The target is a GrpB family protein from Bacillaceae: MSETKRIVEVVPYTKEWKRLYENAEIELKNVFRTTDVTFHHIGSTSVEGLSAKPIIDILAEAADINLFDKHSPELEQIGYFGKGENGIPGRRYFHKVKDGNEAHRLVHLHAFEKGNPEINRHLIFRDFLRAHPEARNEYSEVKERAAKMYRESIDDYIEAKTPIIQELEKKALIWSQGSK

The starting design is a 69-residue minibinder: QFADLPEDLRVKAAAIGSLLWRIAGDDVDELFAQILDSEKAIRFILRYAKEYGIDVTEDELKEILERLR

This is the structural model for those sequences.
Amino acid sequence: MSETKRIVEVVPYTKEWKRLYENAEIELKNVFRTTDVTFHHIGSTSVEGLSAKPIIDILAEAADINLFDKHSPELEQIGYFGKGENGIPGRRYFHKVKDGNEAHRLVHLHAFEKGNPEINRHLIFRDFLRAHPEARNEYSEVKERAAKMYRESIDDYIEAKTPIIQELEKKALIWSQGSK
Amino acid sequence: QFADLPEDLRVKAAAIGSLLWRIAGDDVDELFAQILDSEKAIRFILRYAKEYGIDVTEDELKEILERLR
């Protein structure tokens, strides 16, 4: 297999992403059946109408982050392979890939201990985009343009999006603190 | 693991973790997959660390990211 350049594929929103999340949530709940773990659909696939790479992001929160280490073998049995903190302090990160292909991500699972401020950051960003179609559409257009320009360069794709991500995160925070 | 870092690096590591979300969003883990093998990715993070007032050297950044792998 030649070294696969990471192809940046951004596609229009599809309601199938909601079904994929719901199916993943069921499987994950079965791993933790007697333990109180909360799951959220986050990231771009959780926002109706937002173009995205077709990767389901799931946020999990529990009272004890070590629960995810304990259940790591069961998570592996259903295809979730752990990557530890993977650069994000206090997180447990797992990914599910298609047919063992690390370049073909299907699901990213982000686990945090309840009270970790990253939980609210993710939820606020999601909820802001759900509530603001003009911001969502602008973000969609930037992603689509960056993906066309940098189809074979994931780092250039990421860098091209940084300004709008910064802008939208600031707006989402202000919105969450304002009167609702 | 974060808990294994020296105390002075823990503060910097938390700031860098928050920064990664702010510059990469949903793609943070794809950025991280390239970071220790890519001088371009290291420079990208250092540039934004400076913008956000995060006082971290290249060597400190590399150590933090290695420990959080």

The site includes the target's loop from E85 to P89, a patch around G43 and S44, the basic residues K53, R91 and K161, and a helical stretch from I154 to Q166. The binder meets it with four helices and their adjoining loops. Each candidate is compared with the parent sequence, the best design up to that point. All structures here, and all gains, losses and ties in binding, are computed estimates and have not been measured.

## Lysine at position 17

Does G17->K leave the binder's predicted affinity intact? No, it drops sharply. G17, in the first helix, only grazes the target's G87, I88 and P89. With lysine there, no reliable bound arrangement emerges, so new contacts cannot be read. A long, charged side chain may not fit where glycine lets the helix approach the loop.

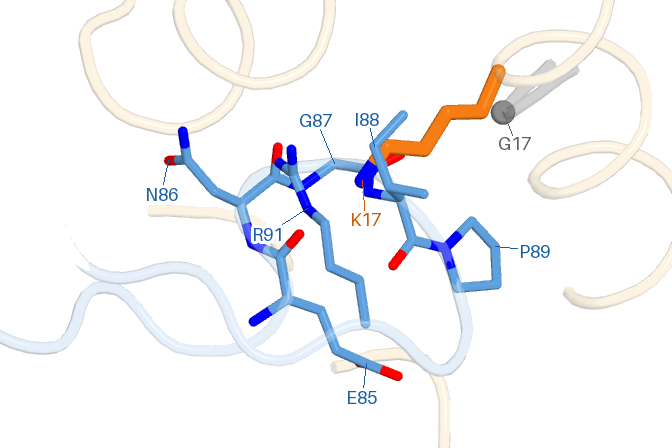
G17->K is laid onto the parent's pose near target residues E85 to P89 and R91, with the old side chain gray, the new one orange and the target's residues blue. Only one of the repeated predictions is pictured each time, with dashes for its possible hydrogen bonds; the text follows the consensus of the predictions, so the two can differ.

## Phenylalanine at position 68

Is L68->F favourable or unfavourable for predicted binding? Unfavourable. L68, in the fourth helix, rests against the target's E85, G87 and P89 and forms backbone hydrogen bonds with N86 and G87. Phenylalanine keeps only the packing on G87. Its rigid ring probably disturbs the close approach that backbone pairing needs.

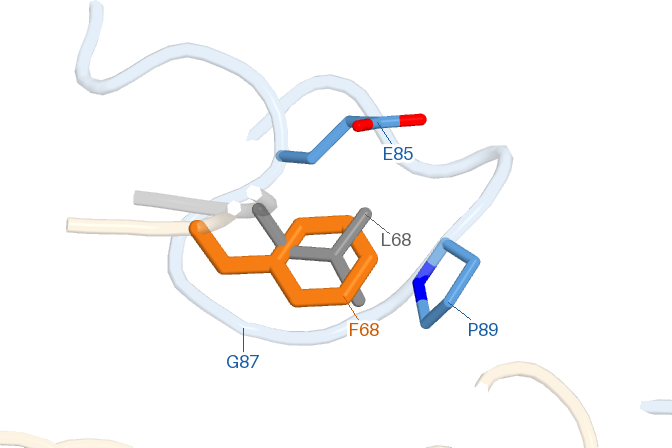
L68->F is shown with target E85, G87 and P89.

## Glutamine at position 43

Is the R43->Q variant predicted to be a stronger or a weaker binder than the parent sequence? Neither; it is about equivalent. This third-helix position makes no lasting contact with the target as either residue, which probably explains why its charge is dispensable.

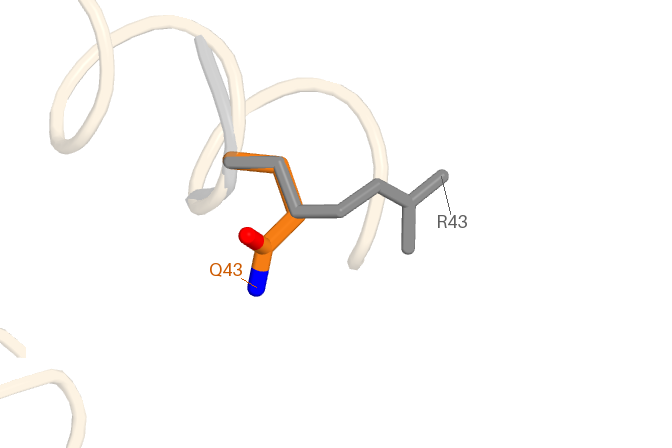
R43->Q is shown with no target residue near enough to draw.

## Methionine at position 17

Does modelled affinity survive G17->M intact? No, it falls. Methionine packs against the target's G87 and P89, which glycine only brushed, but the binder's L68 loses its packing on G87. Since an uncharged side chain also fares poorly, bulk seems to be part of the problem here.

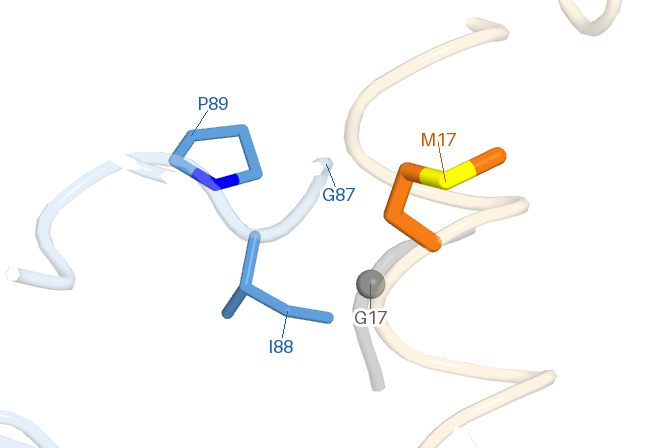
G17->M is shown with target G87, I88 and P89.

## Tyrosine at position 31

Does L31->Y help or hurt computed binding? Neither; it looks neutral. L31, in the second helix, hardly reaches the target's I158. Tyrosine lies against D155, I158 and E159 and hydrogen-bonds to E159. However, the binder's F44 loses I158 and its R47 loses a salt bridge to E159, so the new contacts may merely replace old ones.

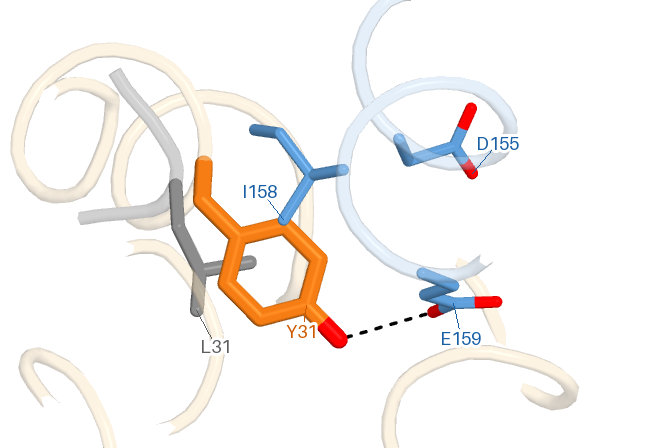
L31->Y is shown with target D155, I158 and E159.

## Alanine at position 34

Which better describes Q34->A, stronger predicted binding or weaker? Neither; it roughly matches the parent sequence. Q34, in the second helix, touches the target's I154, while alanine has no steady partner. The glutamine apparently contributes little.

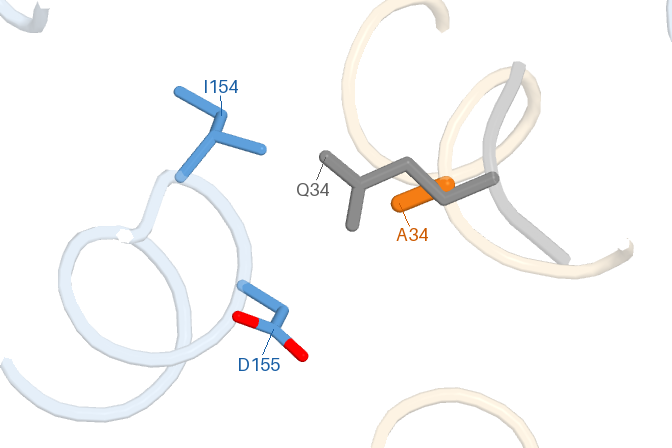
Q34->A is shown with target I154 and D155.

## Methionine at position 32

Does F32->M leave expected affinity where it was? No, it actually increases. Both residues pack from the second helix against the target's N86 and G87. Elsewhere, the binder's V28 gains contact with I88, while its Y48 and E51 let go of Q166. A flexible methionine may settle against the loop better than a ring, though the contacts alone do not establish why. This candidate becomes the parent sequence.

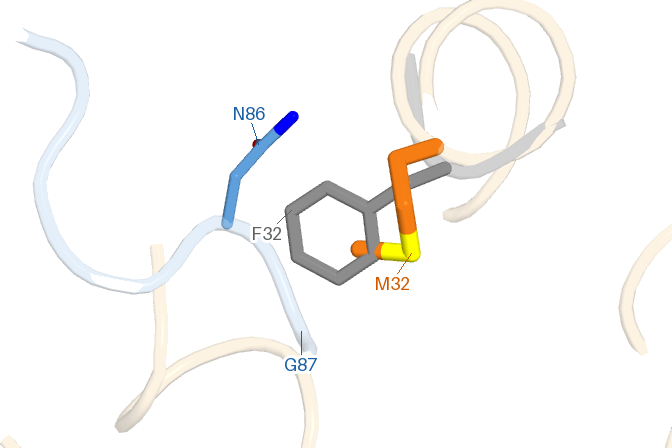
F32->M is shown with target N86 and G87.

## Methionine at position 68

Is L68->M favourable or unfavourable for modelled binding? Neither; little changes, and leucine stays. Methionine preserves the backbone hydrogen bonds to the target's N86 and G87 and the packing on G87 and P89, and also touches E85. Set beside phenylalanine, this suggests that the position suits a nonaromatic hydrophobic side chain that leaves the backbone pairing undisturbed.

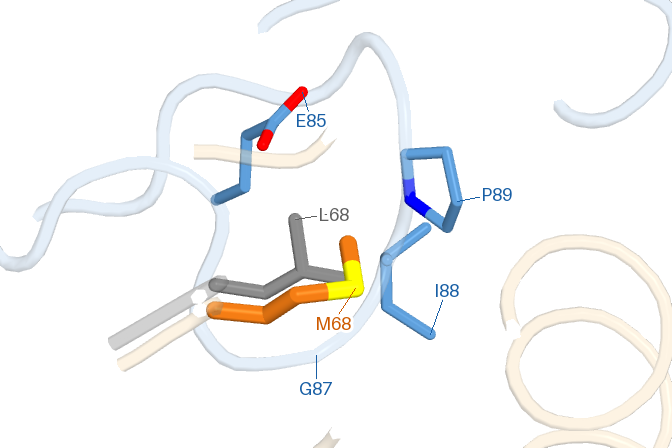
L68->M is shown with target E85, G87, I88 and P89.

## Aspartate at position 30

Should the E30->D variant bind more strongly or more weakly than the parent sequence? Neither; the two are predicted to bind alike. In the second helix, either acid forms salt bridges with the target's R6 and K53 and packs on I154. The long basic side chains can presumably adjust to the shorter partner. E30 is retained.

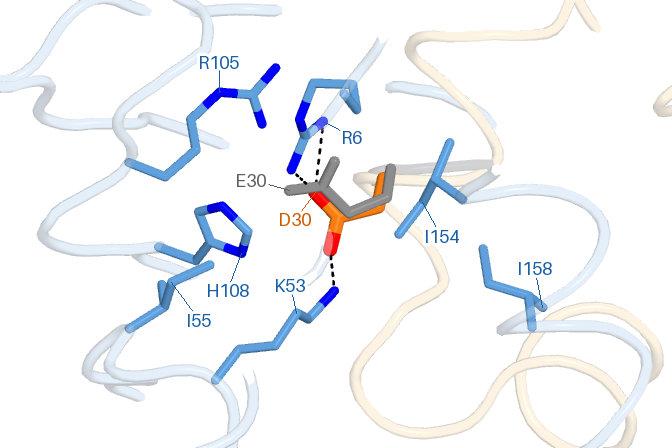
E30->D is shown with nearby target residues including R6, K53 and I154.

## Tyrosine at position 34

Is predicted affinity unchanged by Q34->Y? No, it rises. In the current parent sequence, glutamine touches the target's I154 and D155. Tyrosine keeps these and reaches E3, T4 and I158, so its broad ring plausibly bridges the target's N-terminal segment and the helical stretch. Nearby pairings also change: the binder's K40 gains a salt bridge to D155, while R47 loses its bridge to E159. Y34 is carried forward alongside M32.

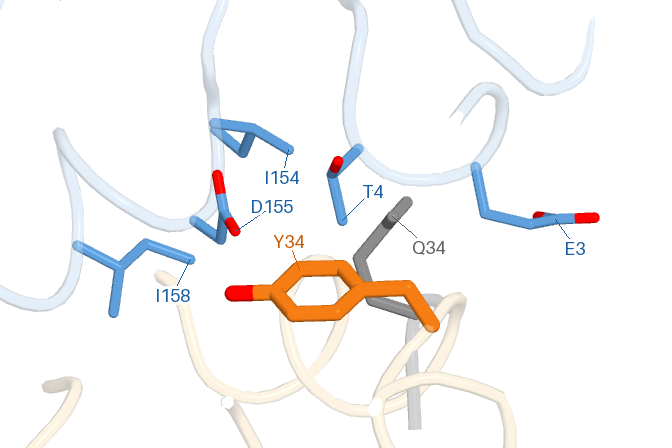
Q34->Y is shown with target E3, T4, I154, D155 and I158.

## Lysine at position 17, with M32 and Y34

In this background, is G17->K favourable or unfavourable for computed binding? Strongly unfavourable. Lysine only skims the target's N86 and I88, while the binder's F2 loses its hold on E85 and P89 and its L20 comes away from I88. This again suggests that a large side chain at 17 disrupts how neighbouring residues meet the loop.

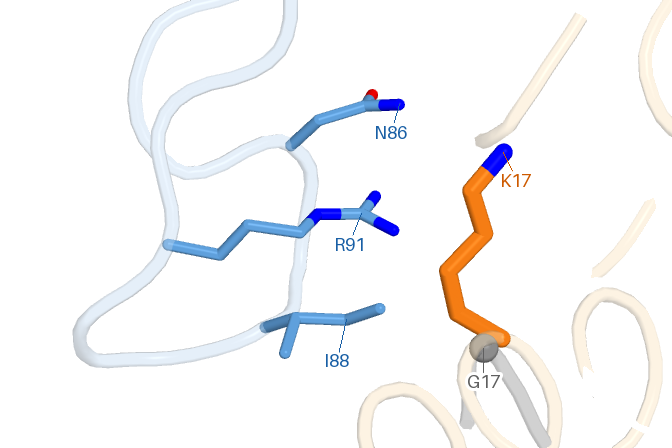
G17->K is shown with target N86, I88 and R91, with the parent binder laid onto the new pose.

## Histidine at position 48

Does Y48->H give a stronger or a weaker binder in the model? Neither; it is about level, and tyrosine stays. Y48, in the third helix, packs on the target's T162 and Q166. Histidine instead hydrogen-bonds to Q166, while the binder's E51 loses its own bond to that residue. This polar surface seems to accept either arrangement.

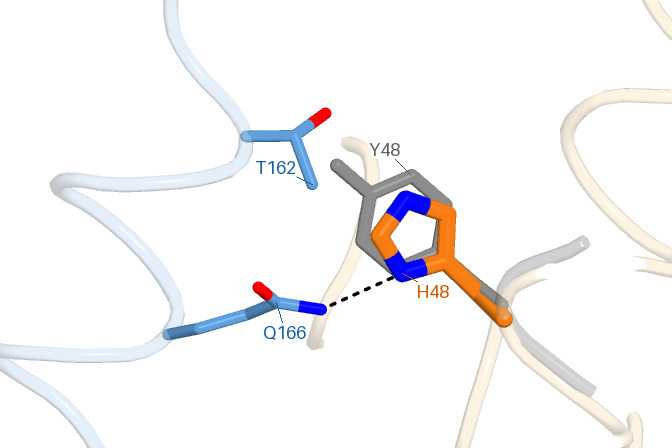
Y48->H is shown with target T162 and Q166.

## Tyrosine at position 27

Does D27->Y preserve predicted affinity? No, it drops. D27, in the loop between the first two helices, forms salt bridges with the target's K53 and K161 and touches I158. Tyrosine packs on V8, K53, I154 and Y157 and hydrogen-bonds to the backbone of E9, but the binder shifts, and its F2 and L20 lose contacts with the E85 to P89 loop. The new packing apparently cannot make up for the lost charge pairing and the displacement.

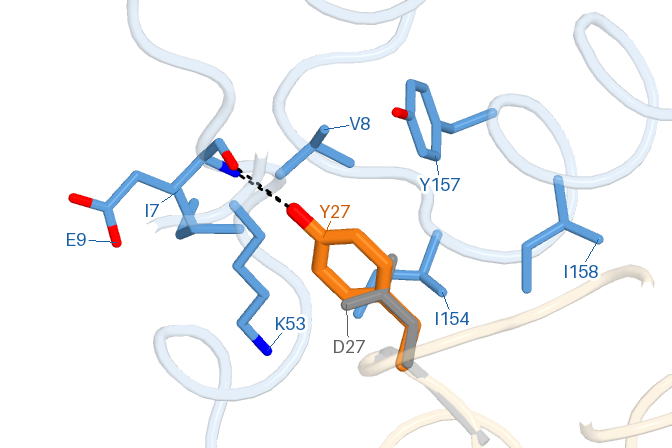
D27->Y is shown with target residues including V8, E9, K53, I154 and Y157, with the parent binder laid onto the new pose.

## Arginine at position 44

Is F44->R good or bad for expected binding? Neither; it looks neutral and is not kept. F44, in the third helix, rests on the target's E159 and T162. Arginine forms salt bridges with D155 and E159, a natural match for this acidic patch, but the binder's Y34 loses its packing on T4 and I158. The gains and losses may cancel.

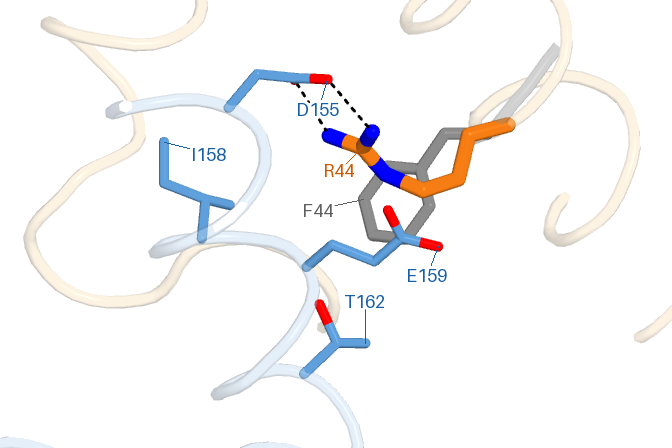
F44->R is shown with target D155, I158, E159 and T162.

## Tyrosine at position 26

Is the D26->Y variant predicted to be stronger or weaker than the parent sequence? Much weaker. D26, in the same loop as D27, packs on the target's G43 and hydrogen-bonds to S44, including its backbone, despite lying near the like-charged D57. Tyrosine gives all this up and touches H122 instead, while the binder's L20 loses I88 and its W21 loses a hydrogen bond to E118. The small carboxylate probably acts as an anchor that a bulky ring cannot replace.

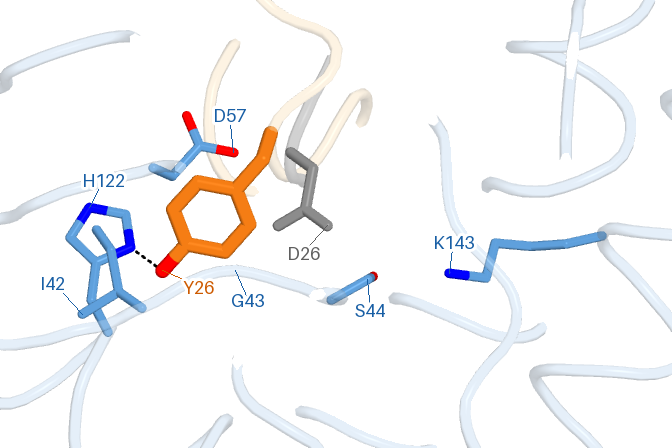
D26->Y is shown with target residues including G43, S44, D57 and H122.

## Methionine at position 34

Does Y34->M leave modelled affinity intact? No, it declines. Methionine keeps the target's I154 and D155 but misses E3, T4 and I158, and the binder's K40 loses its salt bridge to D155. Like glutamine and alanine, it seems to lack the breadth to span this patch, so tyrosine stays.

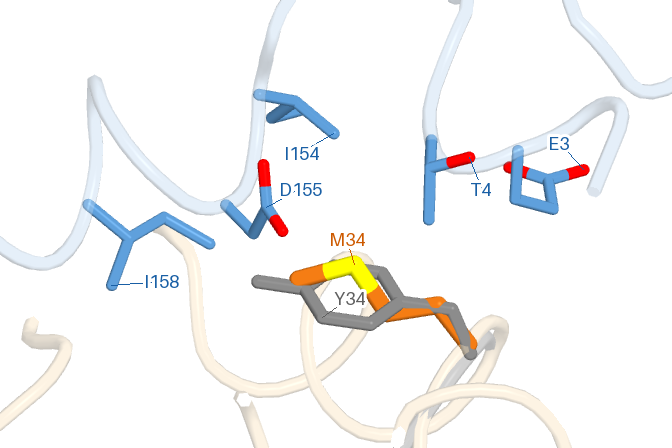
Y34->M is shown with target E3, T4, I154, D155 and I158.

## The resulting design

The best design overall carries F32->M/Q34->Y: QFADLPEDLRVKAAAIGSLLWRIAGDDVDELMAYILDSEKAIRFILRYAKEYGIDVTEDELKEILERLR

It is predicted to bind far better than the starting design, and its interface is modelled with confidence.

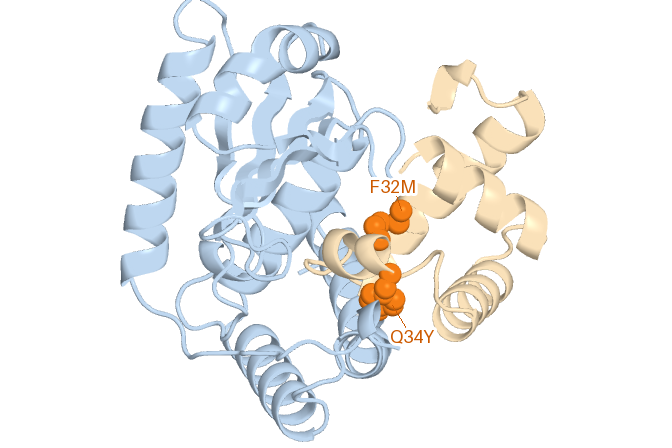
The whole final complex has the target in pale blue, the binder in pale orange and the side chains that differ from the start as orange spheres.

## What this target wants

Against the target's E85 to P89 loop, the predictions favour a close fit: glycine at binder position 17, methionine over phenylalanine at 32, and leucine or methionine at 68 with its backbone hydrogen bonds intact. They also favour aspartate at binder position 26 for the target's S44, aspartate at 27 for K53 and K161, and tyrosine at 34 to span from E3 and T4 to I154, D155 and I158.

The binder's F2, L20, W21 and D29 also hold the modelled interface, though no candidate changes them. Binder positions 30, 31, 43, 44 and 48 tolerate the mutations tried without a predicted gain.

The predictions argue against large side chains at 17, phenylalanine at 68 and tyrosine in place of either loop aspartate. At this site, a new contact appears worthwhile only if it does not cost too much of the existing fit.